# A nanobody against a Streptomyces DUF317 protein

The target was a DUF317 domain-containing protein from Streptomyces.

Target sequence: MSTMTAQMSSDGGPWRLYVVLYGETEWPTFRWELPGPVPTGAERRAVLDLLGYEVAPGAAWSWSEDSRDPDDDATATILIAAVGVRPISEGR

Starting nanobody, numbered sequentially along the chain: QVQLQESGGGLVQAGGSLRLSCAASGIIFRDNTLAWYRQTPGKQRERIAIILPDGKTFYVDSVKGRFTISRDDAKNTMYLQMNSLIPEDTAVYYCNLREDEGDETTEFWGRGTQVTVSS

Modelled complex:
Amino acid sequence: MSTMTAQMSSDGGPWRLYVVLYGETEWPTFRWELPGPVPTGAERRAVLDLLGYEVAPGAAWSWSEDSRDPDDDATATILIAAVGVRPISEGR
Amino acid sequence: QVQLQESGGGLVQAGGSLRLSCAASGIIFRDNTLAWYRQTPGKQRERIAIILPDGKTFYVDSVKGRFTISRDDAKNTMYLQMNSLIPEDTAVYYCNLREDEGDETTEFWGRGTQVTVSS
Repeated sequence: MSTMTAQMSSDGGPWRLYVVLYGETEWPTFRWELPGPVPTGAERRAVLDLLGYEVAPGAAWSWSEDSRDPDDDATATILIAAVGVRPISEGR
Repeated sequence: QVQLQESGGGLVQAGGSLRLSCAASGIIFRDNTLAWYRQTPGKQRERIAIILPDGKTFYVDSVKGRFTISRDDAKNTMYLQMNSLIPEDTAVYYCNLREDEGDETTEFWGRGTQVTVSS
């Protein structure tokens, strides 16, 4: 089926990871409780699994950054990672 | 000949605690990701807790703060400490092992242990 996008981001606080569901008001989301280092690939896969998703075959994480206020580059840097994902098949 | 066997289930009053264990033969827990799932009749199996080889843990919101997954790789055993139990926790609980080899993941499942929480 078509791939969806998961994003993982932080503005210096705790990381959060969510699956973008276009047209939905609520997205599957996981939030780390404390600020910390970039979650490892294994941690990201575990969290996606809890949300019912897996990294799509051949997909790789890509990184970008922005400012908390996109019109003001003196505001906090936001780090964003993204990856193609797909739902885990039932009965797996 | 991989076998996972859960134990420690049973009937408990709301507010009580149980400790589930999962022992394995034919496979070593060290270096593998372990998890607990649960299932109520008519619903899909729910992933509730995951523990990585390095000991990091992740939980769904419904059990966070009440359940604790742990592993003892020297004993080839995984545990689920369940505190502050509520009737909604009533389910069959399954042990799961995920073995990654290159691009392939193999999962092994236990037979499950029933947990029943009475009000």

All structures and binding outcomes described here were computed, not measured.

## CDR2 and its neighbouring loops

The first design combined p.Phe58Leu with p.Glu107Ser and was predicted to weaken binding. In the starting nanobody, Phe58 of CDR2 lay against target Phe30, Trp32, Glu43, Ala46 and Val47, while Glu107 of CDR3 had no lasting contact. The mutant could not be placed reliably, perhaps because leucine covered that largely nonpolar patch less well.

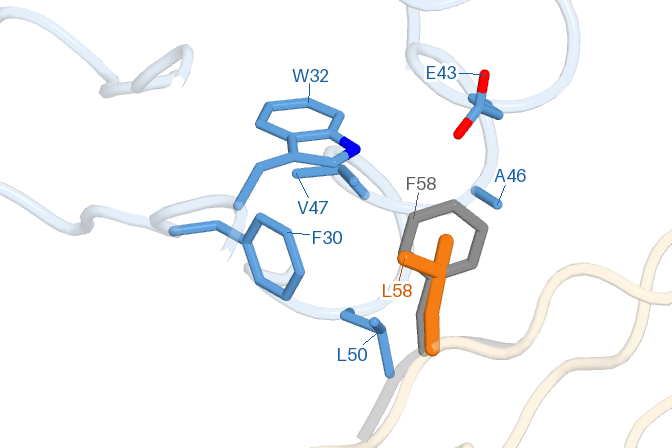
The binder's p.Phe58Leu is shown near target Phe30, Trp32 and Val47, with the old side chain gray, the new one orange and target residues blue. Only one of the repeated predictions is pictured each time, with dashes for its possible hydrogen bonds; the text follows the consensus of the predictions, so the two can differ.

Together, p.Ile28Ser, p.Asp31Leu and p.Glu104Ser left the prediction essentially unchanged. None of these positions steadily touched the target before or after, although binder Glu107 gained a salt bridge to target Arg92. The starting nanobody remained the current lead.

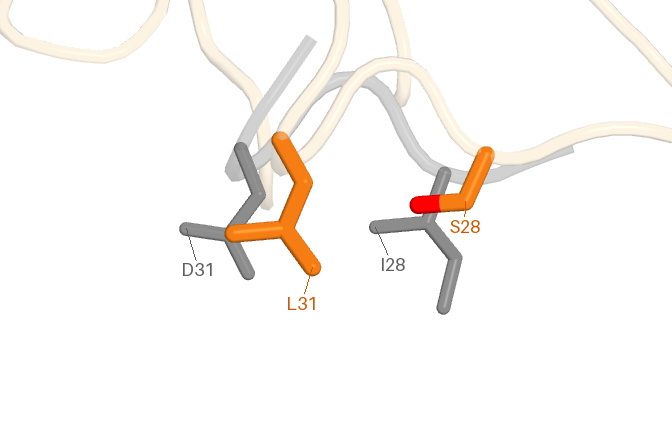
The binder's p.Ile28Ser and p.Asp31Leu are shown, with no target residue close enough to draw.

The pair p.Ile50Gln and p.Lys56His was expected to hurt. Binder Ile50 had rested on target Ala46 and Leu50, and Lys56 had formed a salt bridge with target Glu43. No dependable pose emerged. Histidine, shorter and mostly uncharged, was probably a poor substitute for lysine, but either mutation could have been responsible.

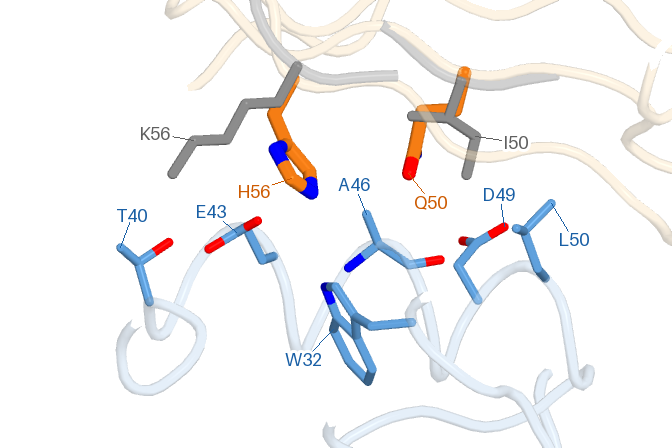
The binder's p.Ile50Gln and p.Lys56His are laid onto the earlier pose, near target Glu43, Ala46 and Leu50.

## The helix from target Ala42 to Leu50

With p.Leu52Ile and p.Arg98Lys, the design came out ahead in the prediction and became the current lead. Binder Ile52 met target Ala42 and Glu43, as leucine had. Lys98 kept the salt bridge to target Asp49 and now packed against it too, which may have meant a closer fit. Binder Tyr37 gained a hydrogen bond to Asp49, while Glu107 paired with target Arg92 but also approached the like-charged Asp49.

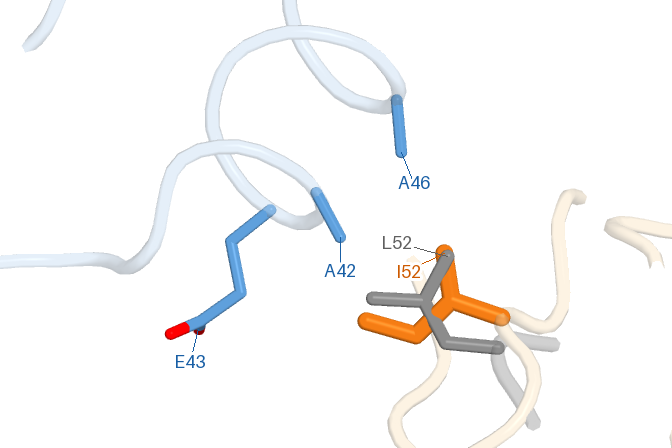
The binder's p.Leu52Ile is shown beside target Ala42, Glu43 and Ala46.

Combining p.Phe58Asn with p.Glu107Asp was predicted to destabilize the complex severely, and the pose became uncertain. Aspartate preserved the charge that had faced target Arg92, whereas small, polar asparagine replaced the ring beside target Phe30 and Trp32. Position 58 was therefore the likelier cause.

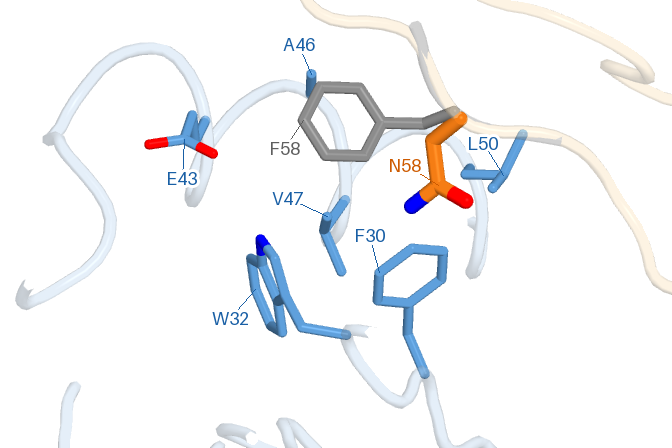
The binder's p.Phe58Asn is laid onto the earlier pose, near target Phe30, Trp32 and Val47.

A design carrying p.Ile52Leu and p.Asp100Thr came out behind in the prediction. Leucine still reached target Ala42 and Glu43. Binder Asp100, however, had formed a salt bridge with target Arg45, and threonine offered no steady contact in its place, a plausible part of the cost.

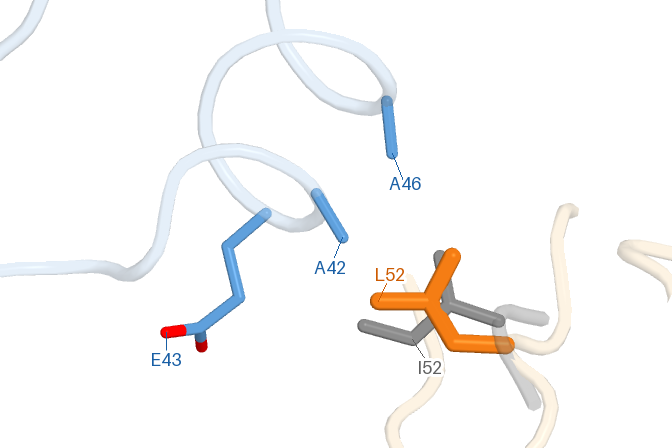
The binder's p.Ile52Leu is shown next to target Ala42, Glu43 and Ala46.

Pairing p.Ile52Leu with p.Tyr59Trp was also predicted to weaken binding. Leucine kept its contacts and added target Ala46, and tryptophan, like tyrosine, only grazed target Phe30 and Leu50. The contacts did not explain the decline, though both reversions at position 52 hinted at a preference for isoleucine.

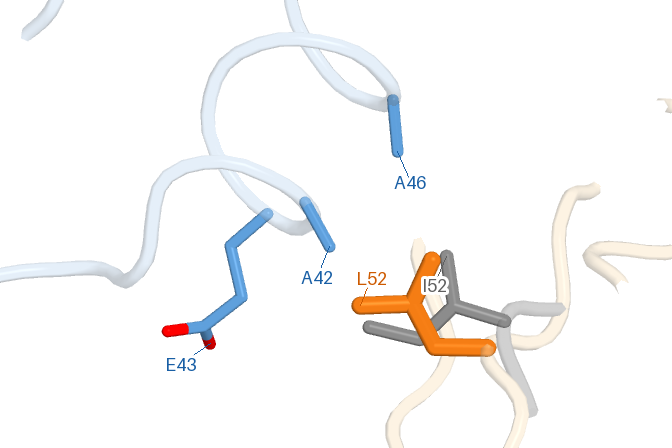
The binder's p.Ile52Leu is drawn with target Ala42, Glu43 and Ala46.

The mutations p.Ile50Asn and p.Tyr59Phe made little difference to predicted binding and were not kept. Binder Ile50 had touched target Ala46, Asp49 and Leu50. Asparagine reached only Ala46 but hydrogen-bonded to its backbone, perhaps offsetting the lost packing. Binder Phe59 stayed peripheral, and Trp109 gained contact with target Arg92.

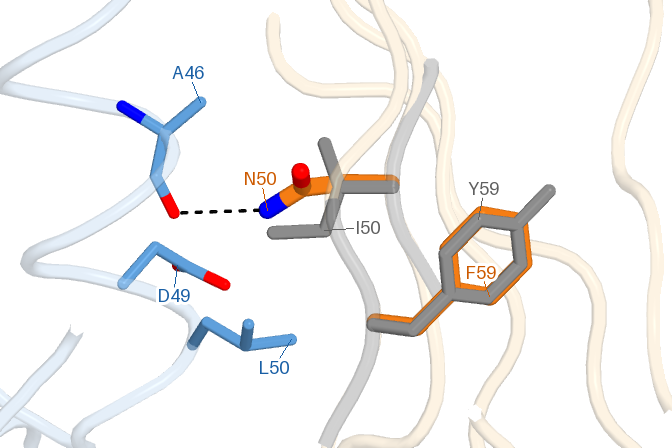
The binder's p.Ile50Asn and p.Tyr59Phe are shown near target Ala46, Asp49 and Leu50.

Introducing p.Ile50Leu, p.Tyr59Glu and p.Thr105Ile was expected to hurt badly. No reliable pose was found. Binder Tyr59 had only skimmed the target, as had Thr105 at target Arg92, so suspicion fell on leucine's different branching against the helix. The added negative charge near an acidic surface could also have contributed.

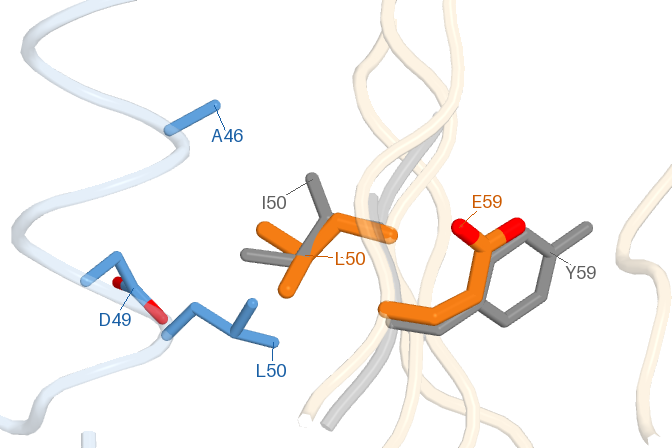
The binder's p.Ile50Leu and p.Tyr59Glu are shown near target Ala46, Asp49 and Leu50.

## CDR3 at target Arg92 and CDR2 along the helix

The combination of p.Thr105Val and p.Glu107Asp was predicted to strengthen binding greatly, and it became the current lead. Valine packed against target Arg92, which threonine had only brushed. The shorter Asp107 kept the salt bridge to Arg92 without crowding target Asp49, probably relieving repulsion. The gain came even though binder Tyr37 lost its hydrogen bond to Asp49 and binder Arg47 lost packing against target Asp49 and Ile88. It also further implicated position 58 in the earlier setback involving p.Glu107Asp.

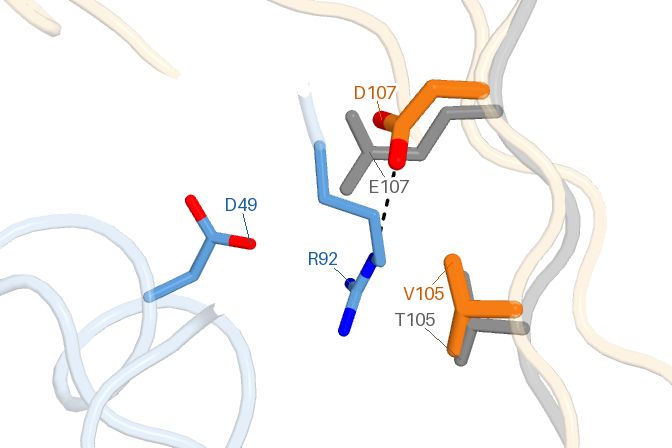
The binder's p.Glu107Asp and p.Thr105Val are shown with target Asp49 and Arg92.

With p.Ile52Val, p.Val105Arg and p.Asp107Gly, the design fell far behind in the prediction. Val52 retained target Ala42 and Glu43, but glycine gave up the salt bridge to target Arg92, and the like-charged Arg105 scarcely reached that residue. Binder Asp54 also neared target Glu43, and Lys98 lost its packing on target Asp49, although binder Arg47 regained its own. Poorer charge matching was a likely explanation.

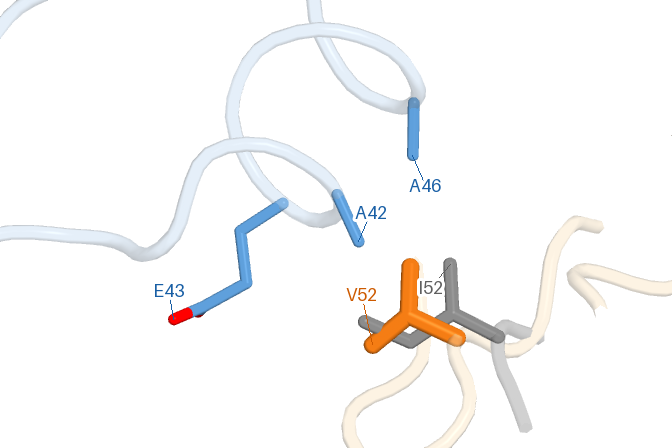
The binder's p.Ile52Val is shown beside target Ala42, Glu43 and Ala46.

Together, p.Ile52Glu and p.Asp107Trp were predicted to destabilize the complex sharply, leaving no trustworthy pose. One put an acid where isoleucine had touched target Glu43, and the other removed the acid that had paired with target Arg92. Either could have been costly.

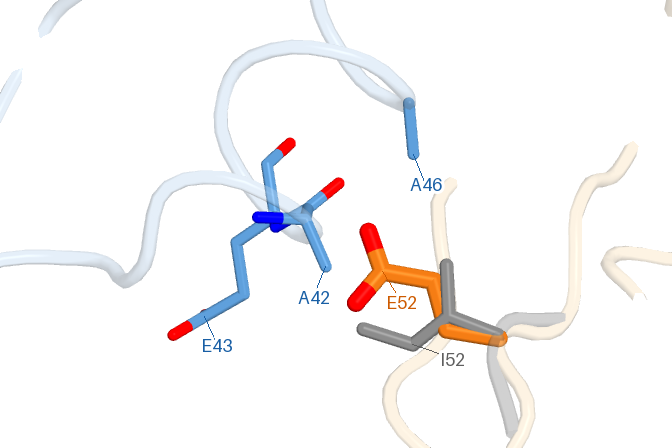
The binder's p.Ile52Glu is laid onto the earlier pose, near target Ala42, Glu43 and Ala46.

The pair p.Phe58Val and p.Asp107Thr was expected to hurt greatly, and placement was again uncertain. Valine was probably too small to span the patch around target Phe30 and Trp32, and threonine could not form a salt bridge with target Arg92.

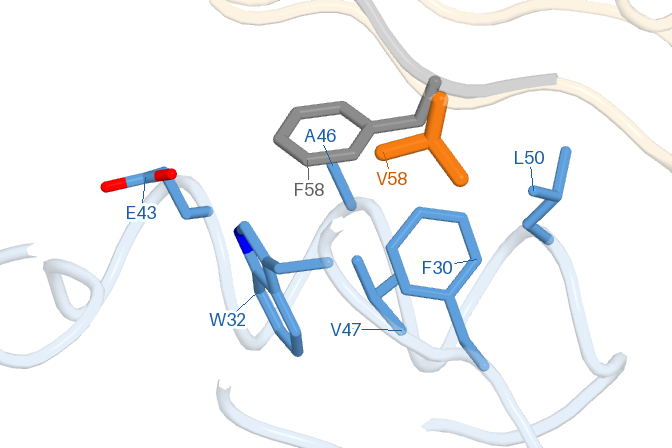
The binder's p.Phe58Val is laid onto the earlier pose, near target Phe30, Trp32 and Val47.

## Target Arg45 and the surrounding surface

A design with p.Tyr59His, p.Asp100Tyr and p.Glu101Asp was predicted to stabilize the complex and became the current lead. Binder Tyr100 exchanged a salt bridge with target Arg45 for packing against it. Aromatic rings often sit well on arginine, which may explain why tyrosine fared better than threonine had, though its effect was not isolated. Binder His59 remained marginal, and position 101 still had no steady contact.

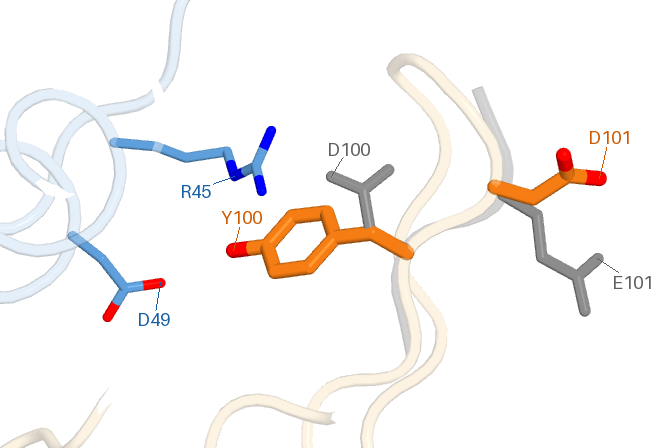
The binder's p.Asp100Tyr and p.Glu101Asp are shown with target Arg45 and Asp49.

Adding p.Phe29Ile and p.Pro53Lys left predicted binding about level. Neither position engaged the target before or after, and the current lead stood.

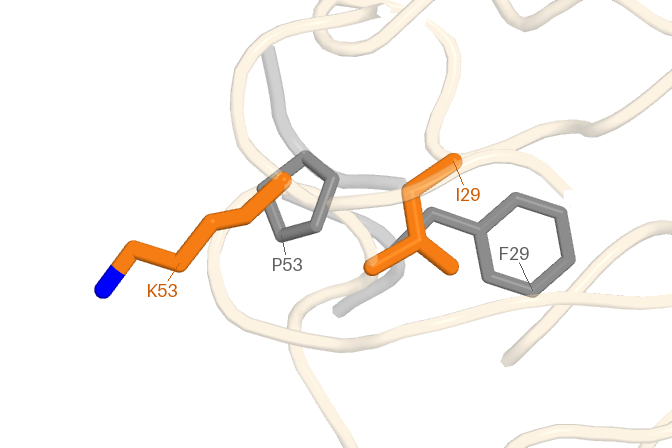
The binder's p.Phe29Ile and p.Pro53Lys are shown, with no target residue near enough to draw.

The mutations p.Ile52Val and p.Asp107Leu were predicted to weaken binding. Valine kept target Ala42 and Glu43, while leucine packed on target Arg92 without the salt bridge, suggesting that charge mattered there. Binder Asp54 again approached the like-charged Glu43, and binder Asp103 gained a hydrogen bond to the backbone of target Gly58.

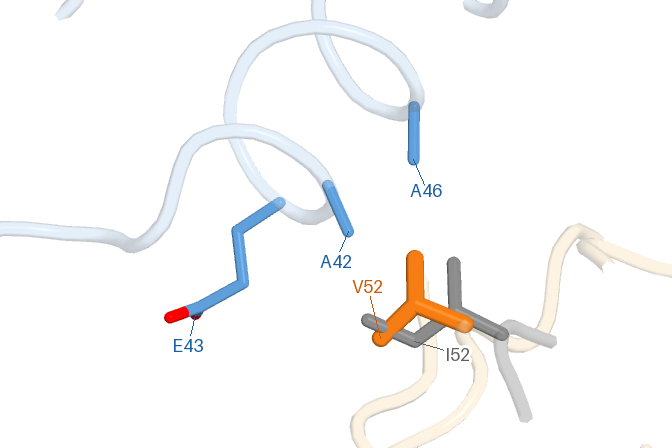
The binder's p.Ile52Val is drawn with target Ala42, Glu43 and Ala46.

Combining p.Ile50Leu with p.Phe58Leu came out far behind in the prediction, with no convincing pose. Binder Ile50 and Phe58 had covered adjoining surfaces around target Ala46. Both replacements were hydrophobic, so shape and size seemed to matter beyond nonpolar character alone.

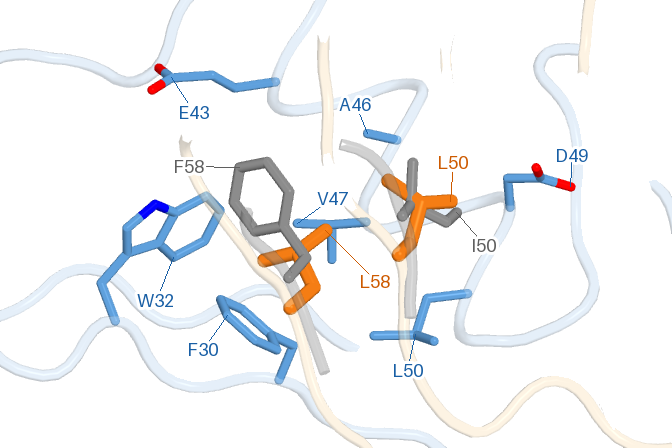
The binder's p.Phe58Leu and p.Ile50Leu are shown near target Phe30, Trp32, Ala46 and Leu50.

## The interface as a whole

The best design carried p.Leu52Ile, p.Tyr59His, p.Arg98Lys, p.Asp100Tyr, p.Glu101Asp, p.Thr105Val and p.Glu107Asp. It had a confidently modelled interface and came out far ahead of the starting nanobody in the prediction.

Final sequence: QVQLQESGGGLVQAGGSLRLSCAASGIIFRDNTLAWYRQTPGKQRERIAIIIPDGKTFHVDSVKGRFTISRDDAKNTMYLQMNSLIPEDTAVYYCNLKEYDGDEVTDFWGRGTQVTVSS

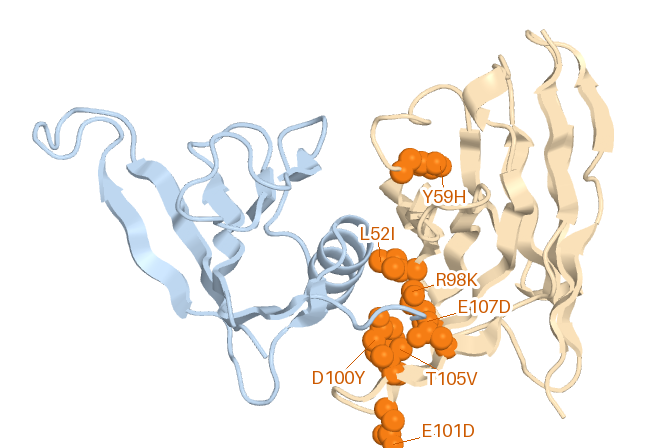
The final complex is shown with the target pale blue, the binder pale orange and the side chains that differ from the start as orange spheres.

The predictions favored a nonpolar centre bordered by matched charges. Binder Phe58 covered the patch around target Phe30, Trp32 and Val47, and every design that replaced it lost its reliable pose. Isoleucine at binder positions 50 and 52 suited the helix, although asparagine was tolerated at 50, and binder Val60 rested on target Leu50.

Around this centre, the favored binder offered Lys56 to target Glu43, Arg47 and Lys98 to target Asp49, and an aromatic Tyr100 to target Arg45. Target Arg92 was best served by the short acid Asp107, introduced together with Val105, with binder Trp109 packed alongside. The predictions argued against shrinking Phe58, putting leucine at position 50, removing the charge at 107, or bringing acids close to target Glu43 and Asp49. Because mutations always came in groups, each of these preferences remained an inference.